Interviewer: The target is a nucleotidyltransferase from Candidatus Beckwithbacteria: MPSLSKKLKMQKAKLLYVDLEKASQRLKEICAARFTVANRDATIKRFEFTFEVAWKLIKTLVELSGRKTASPRSSIRVAADIGLLDNPEKWLKFLETRNITVHIYKEEMIKEVYPTAKKFPRFVEQLLIKTKPHLDS

The starting nanobody, numbered sequentially along its chain, is: QVQLQESGGGLVQAGGSLRLSCAASGSISGISSTGWYRQAPGKEREFVAAILDDGDTTYADSVKGRFTISRDNAKNTVYLQMNSLKPEDTAVYYCAVGRQGSIIKWYWGQGTQVTVSS

Folding the sequences together gives this model.
Amino acid sequence: MPSLSKKLKMQKAKLLYVDLEKASQRLKEICAARFTVANRDATIKRFEFTFEVAWKLIKTLVELSGRKTASPRSSIRVAADIGLLDNPEKWLKFLETRNITVHIYKEEMIKEVYPTAKKFPRFVEQLLIKTKPHLDS
Amino acid sequence: QVQLQESGGGLVQAGGSLRLSCAASGSISGISSTGWYRQAPGKEREFVAAILDDGDTTYADSVKGRFTISRDNAKNTVYLQMNSLKPEDTAVYYCAVGRQGSIIKWYWGQGTQVTVSS
Repeated sequence: MPSLSKKLKMQKAKLLYVDLEKASQRLKEICAARFTVANRDATIKRFEFTFEVAWKLIKTLVELSGRKTASPRSSIRVAADIGLLDNPEKWLKFLETRNITVHIYKEEMIKEVYPTAKKFPRFVEQLLIKTKPHLDS
Repeated sequence: QVQLQESGGGLVQAGGSLRLSCAASGSISGISSTGWYRQAPGKEREFVAAILDDGDTTYADSVKGRFTISRDNAKNTVYLQMNSLKPEDTAVYYCAVGRQGSIIKWYWGQGTQVTVSS
């Protein structure tokens, strides 16, 4: 049964990887679009979704490495320790920014969130390229 | 669609240097990131280094300070300068690119052997 559980978790990671590729591409597209209020709001929504998928992939890969984590914060720290991502402090800042997006309803919160959301695609790109070997089995 | 050709591998003594090249040809529009990976016999393929769309670079901890990745856009070629080589760097080295689209499509080279003797 452990090998079946590991196989199911690997399949979950492969599906999350594909979802992250799609989400990252959609986020990059809107980040490159001409600024409008509508495009800004779309950027923030795509950031929120893309971060959620990235975090779930990170957690799944950390678990596959034999480590256990209970939170997004600890998952990011362990992921950096085992070489899945660079700059864990930057990833923790993205986590804080994602948490803001869940409850965003004031213009001043948007001013903080939007510039940070635009920086995220390059970190997802790093994650995808660094983790690719783990998903080629 | 996209063809990748690695070159520059070979046999070198520990402490030596090699420069690998990854030349891209074919339908290369939409290529953004290039990565180098390596696989030793009986081991899983592992990440070595990458250069991203914006020119930013990242390295595996085991090669930081010894390896440098760079890109020549005019030649559609990415280089991996490998200095201070160690026997544990012995592997087949592969380059790979992600091509942008509705999903990222990945293309791999055939690999080039690097052997570091002690």

Designer: All the structures and binding effects here are computed predictions, not measurements.

Interviewer: Would D54->N, in the binder's CDR2, help or hurt the interaction?

Designer: It is predicted to help, and becomes the incumbent. Aspartate forms a salt bridge with target R122, whereas the similarly sized, neutral asparagine only grazes it. The contacts don't explain why giving up that charge pair pays.

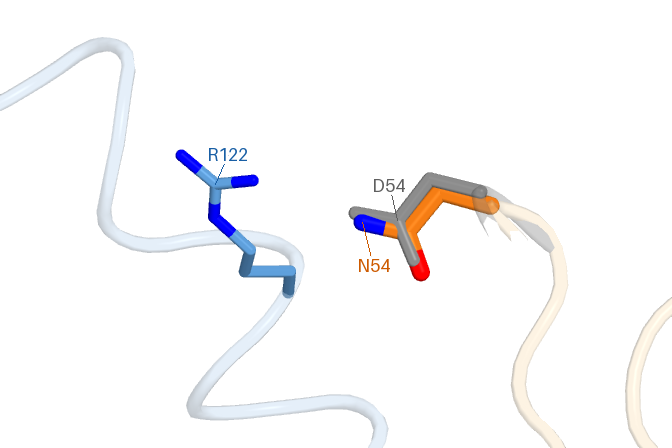
D54->N beside target R122, with the old side chain gray, the new one orange and the target's residues blue. Here and below, any dashes link polar atoms that lie close in one sampled model; the text counts only contacts that most of the models share.

Interviewer: Is S33->T + D53->K + T58->S a stronger binder than the incumbent?

Designer: No, it is predicted to be far weaker, with no reliable placement on the target. In the incumbent, S33 and the backbone of D53 hydrogen-bond to target E125, and T58 bonds to target D86. Both hydroxyls survive, so the charge reversal is a suspect, but the mutations can't be separated.

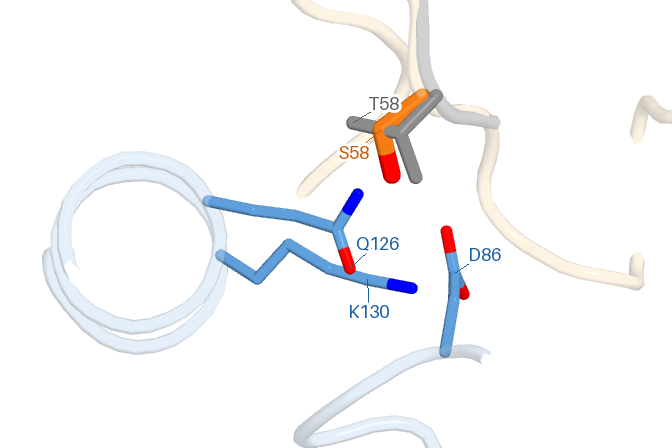
T58->S overlaid on the incumbent's pose, with target D86, Q126 and K130.

Interviewer: What affinity change is expected for L52->G + Y59->M + G101->R?

Designer: A large predicted decrease, leaving the binding mode uncertain. Binder L52 rests against target E125 and Q126, while Y59 and G101 only brush the target. Glycine removes that packing side chain and adds flexibility, which may contribute.

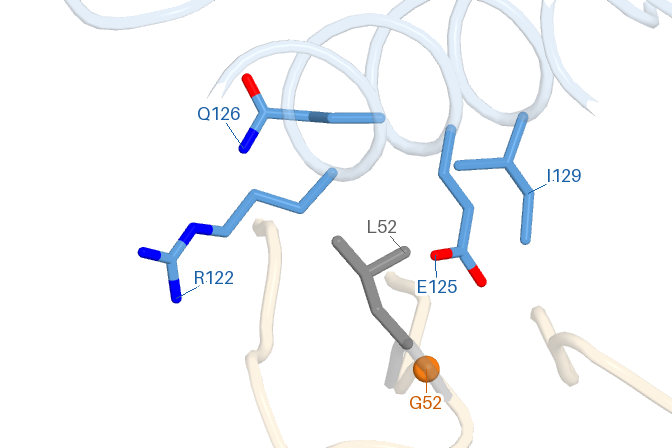
L52->G overlaid on the incumbent's pose, with target E125 and Q126.

Interviewer: I'm tempted to drop S33->R + L52->K + D53->R. Would I miss a better binder?

Designer: No, predicted binding falls sharply, and no convincing complex emerges. All three original residues touch target E125. Positive charges might seem to suit a glutamate, but three long, basic side chains could crowd the site and repel target R122.

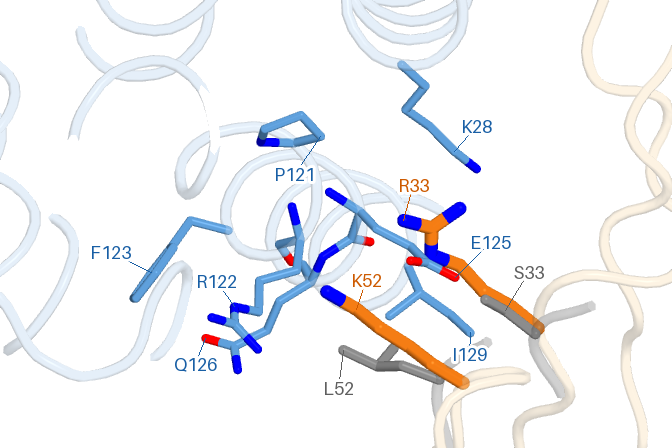
L52->K and S33->R overlaid on the incumbent's pose, with target R122, E125 and Q126.

Interviewer: Would S33->A, in CDR1, help or hurt?

Designer: Hurt, according to the prediction. Alanine touches target I129 but lacks the hydroxyl that bonds to target E125. Binder F47 also gains contact with I129, while binder L52 and T58 lose their packing against target Q126 and K130, respectively. The added nonpolar contact apparently doesn't repay those losses.

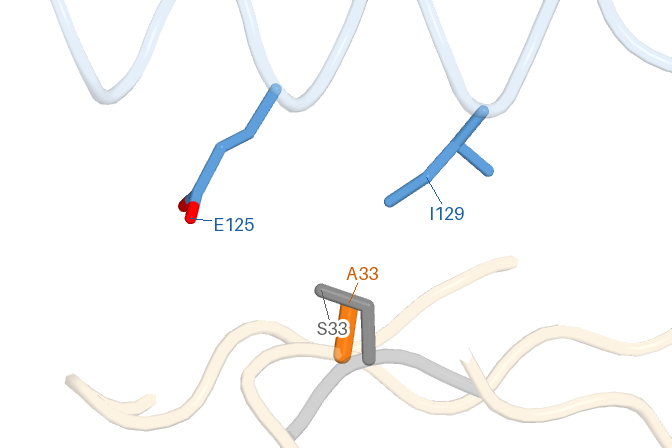
S33->A with target E125 and I129.

Interviewer: Does L52->E + D53->Q + D56->N bind more strongly than the incumbent?

Designer: No, it is modelled as much weaker, without a settled position. Within CDR2, glutamate replaces a leucine lying against target E125, so charge repulsion is plausible. Binder D53 also contacts E125, and D56 skims target R122, so the blame could be shared.

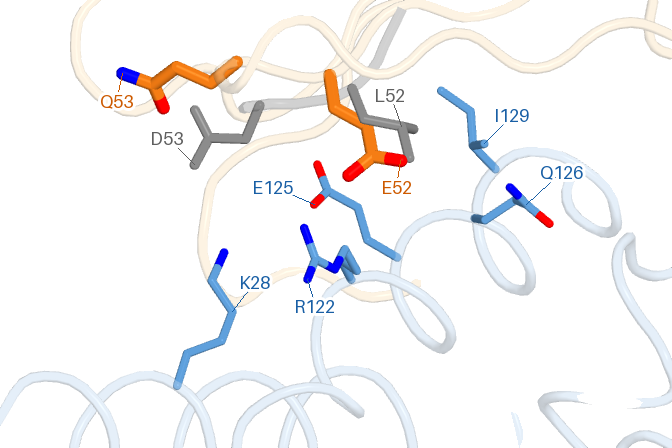
L52->E and D53->Q overlaid on the incumbent's pose, with target R122, E125 and Q126.

Interviewer: How should affinity change with S33->R + A50->S + D56->I?

Designer: A steep drop is predicted, and the new contacts are uncertain. Arginine may be too long for serine's place beside target E125. Meanwhile, binder A50 turns polar where it meets the nonpolar target I129, and binder D56 loses its charge near target R122.

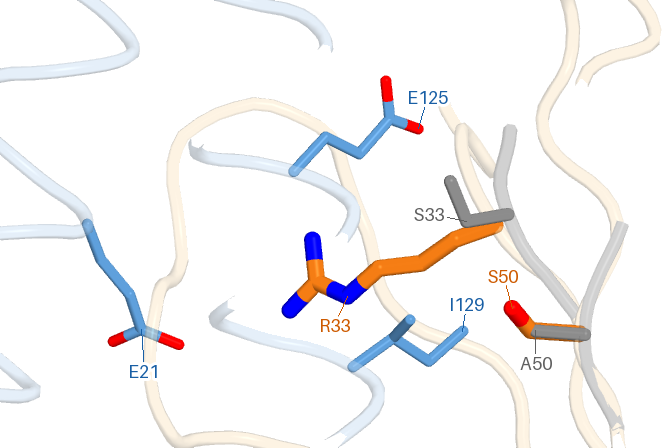
S33->R and A50->S overlaid on the incumbent's pose, with target E125 and I129.

Interviewer: If I leave out T58->Q, am I missing a better binder?

Designer: No, computed binding is far worse, with no dependable docking. This CDR2 threonine bonds to target D86 and nestles against target Q126 and K130. Glutamine can hydrogen-bond too, but its amide reaches farther out, which suggests that the site needs a short polar group.

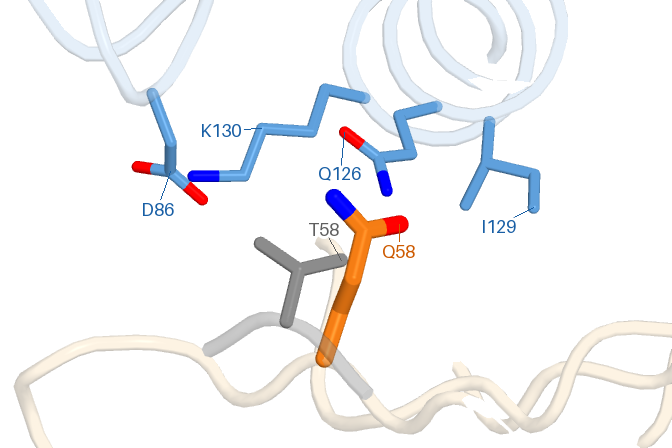
T58->Q with target D86, Q126 and K130.

Interviewer: Would S33->F + T58->R + I104->D help or hurt?

Designer: It is predicted to hurt badly, leaving no clear bound arrangement. Bulky residues replace the small hydroxyl-bearing partners of target E125 and D86. In CDR3, aspartate brings negative charge to where I104 leans on target E21. Crowding, repulsion or both could be responsible.

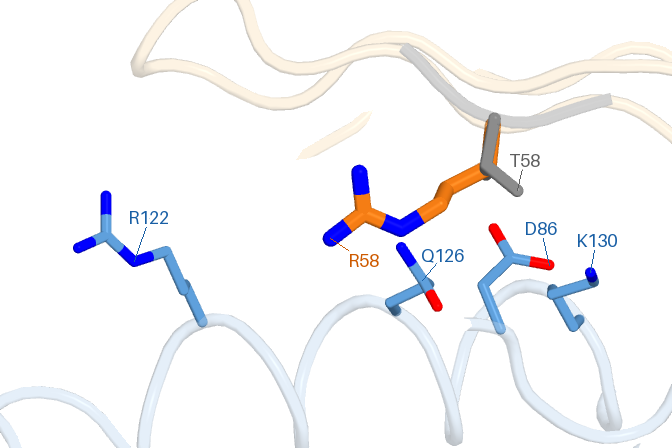
T58->R overlaid on the incumbent's pose, with target D86, Q126 and K130.

Interviewer: Is L52->H + N54->E + T58->Y stronger than the incumbent?

Designer: No, far weaker in the prediction, and its placement is unresolved. Binder L52 and T58 both lie against target Q126, where rigid rings may fit poorly. Glutamate at binder position 54 could in principle pair with target R122, but nothing shows that it does.

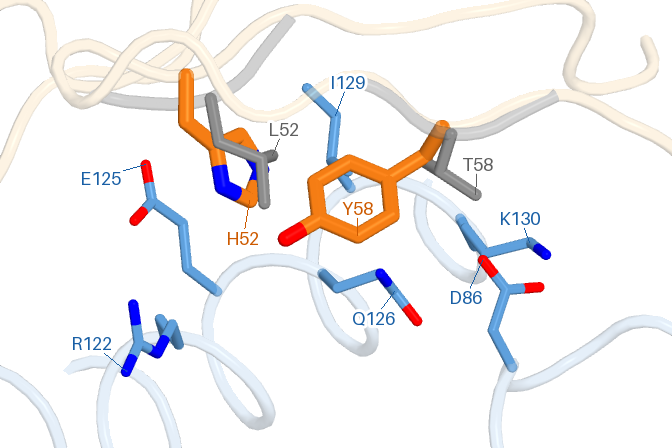
L52->H and T58->Y overlaid on the incumbent's pose, with target D86, E125 and Q126.

Interviewer: What is the expected affinity change for I104->L?

Designer: A large computed decrease. Isoleucine sits against target E21, and with leucine there is no trustworthy complex to inspect. The two differ only in branching, and the contacts don't explain so large an effect.

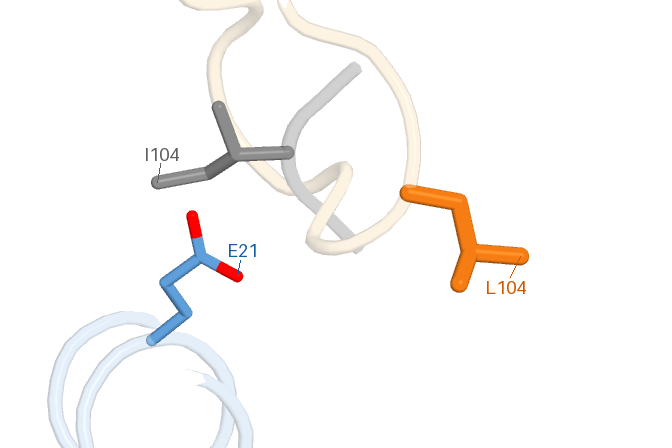
I104->L overlaid on the incumbent's pose, with target E21.

Interviewer: Would dropping G35->F + D53->H + Y59->E cost me a better binder?

Designer: No, predicted binding declines greatly, with no definite orientation. Binder G35 lies just within reach of target I129, so a ring may not fit. The variant also changes D53, whose backbone bonds to target E125, and Y59, which grazes target K130.

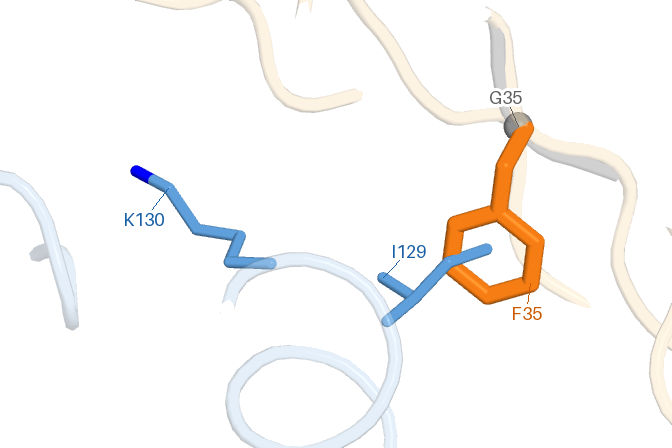
G35->F overlaid on the incumbent's pose, with target I129 and K130.

Interviewer: Does D53->N help or hurt?

Designer: It hurts predicted binding severely. The backbone hydrogen bond to target E125 disappears, and asparagine makes no lasting contact. Since the backbone atoms are the same, I infer that the carboxylate helps position the loop or provides a favorable charge.

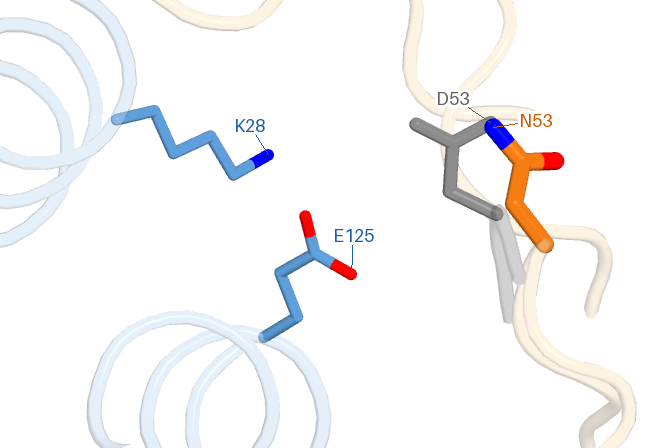
D53->N with target K28 and E125.

Interviewer: Is G35->F alone a stronger binder than the incumbent?

Designer: No, it is predicted to be much weaker, and finds no credible fit. This mutation is therefore damaging even without its earlier companions. Glycine's lack of a side chain probably lets the binder approach target I129 closely.

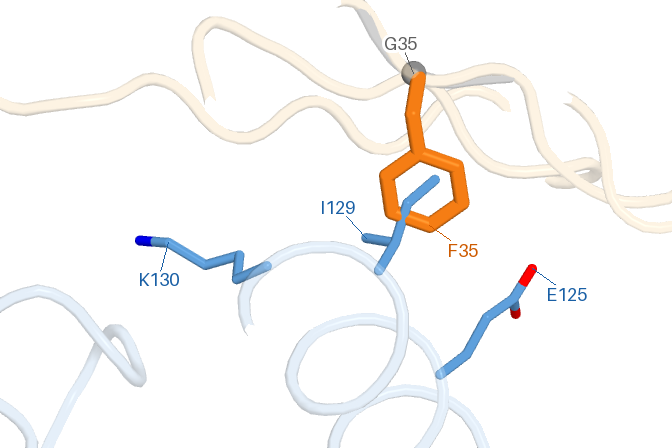
G35->F overlaid on the incumbent's pose, with target E125, I129 and K130.

Interviewer: What affinity change do you expect for T58->S + G98->L + I104->L?

Designer: A predicted increase, so these mutations join D54->N in the incumbent. Binder S58 keeps the hydrogen bond to target D86 but gives up threonine's packing against Q126 and K130. In CDR3, G98 has no steady contact, whereas L98 lies against target E125 and L128. Binder L104 still meets target E21 and adds a backbone hydrogen bond to target Q25.

Elsewhere, binder Q100 gains a bond to Q25, and binder L52 and N54 settle against target R122. L52 loses its contact with target E125, as does binder I103 with target K22. Leucine filling unused space at position 98 is an appealing explanation, but no variant isolates it. I104->L is harmful alone, so its effect is either altered or outweighed here.

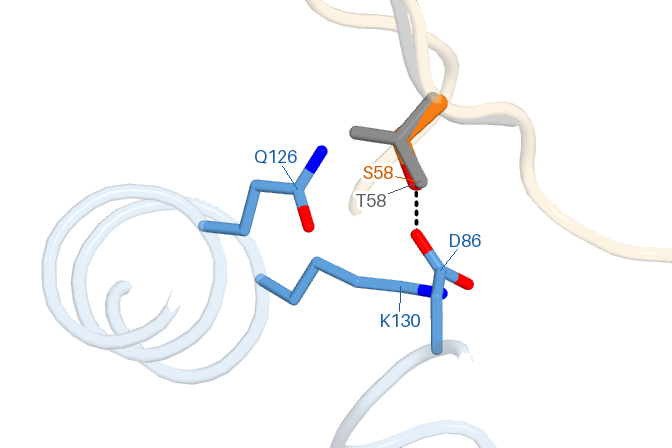
T58->S with target D86, Q126 and K130.

Interviewer: Which design comes out best overall?

Designer: The one carrying D54->N + T58->S + G98->L + I104->L, predicted to bind far better than the start: QVQLQESGGGLVQAGGSLRLSCAASGSISGISSTGWYRQAPGKEREFVAAILDNGDTSYADSVKGRFTISRDNAKNTVYLQMNSLKPEDTAVYYCAVLRQGSILKWYWGQGTQVTVSS

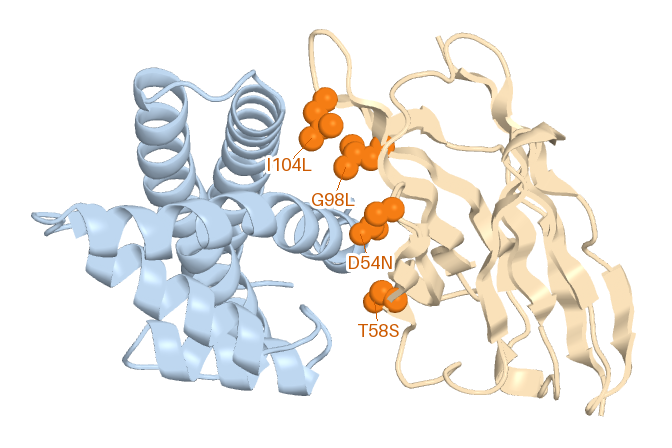
The final complex, with the target pale blue, the binder pale orange and the side chains that differ from the start as orange spheres.

Interviewer: So what does this target want from a binder?

Designer: The predictions favor nonpolar packing on its helical surface, bordered by polar contacts. In the confidently modelled final interface, binder S33, F47 and W106 gather around target I129, and binder Y37 bonds to that residue's backbone. Binder L98 and W106 cover target L128, while W106 and W108 meet target K132. At the edge, binder R45 forms a salt bridge with target D136. These aromatics and R45 are never mutated, so their importance is inferred from the structure alone.

In CDR2, the favored residues are leucine at 52, aspartate at 53 and neutral asparagine at 54. All three end up against target R122, with D53 supplying the salt bridge. Position 58 suits a short hydroxyl side chain, serine or threonine, facing target D86. In CDR1, the predictions favor glycine at 35 and serine at 33, although in the final complex it is binder S32 that hydrogen-bonds to target E125. In CDR3, leucines at 98 and 104 are favored as part of the combination with S58, accompanied by hydrogen bonds from binder Q100, G101 and L104 to target Q25.

Interviewer: And what should a design avoid?

Designer: The clearest predicted penalties come from single mutations: removing the hydroxyl at 33, adding a ring at 35, neutralizing 53, lengthening 58 to glutamine, or putting leucine at 104 on its own. Combinations that bring bulky or charged residues to 33 and 52 also fare poorly, though the individual causes there remain uncertain.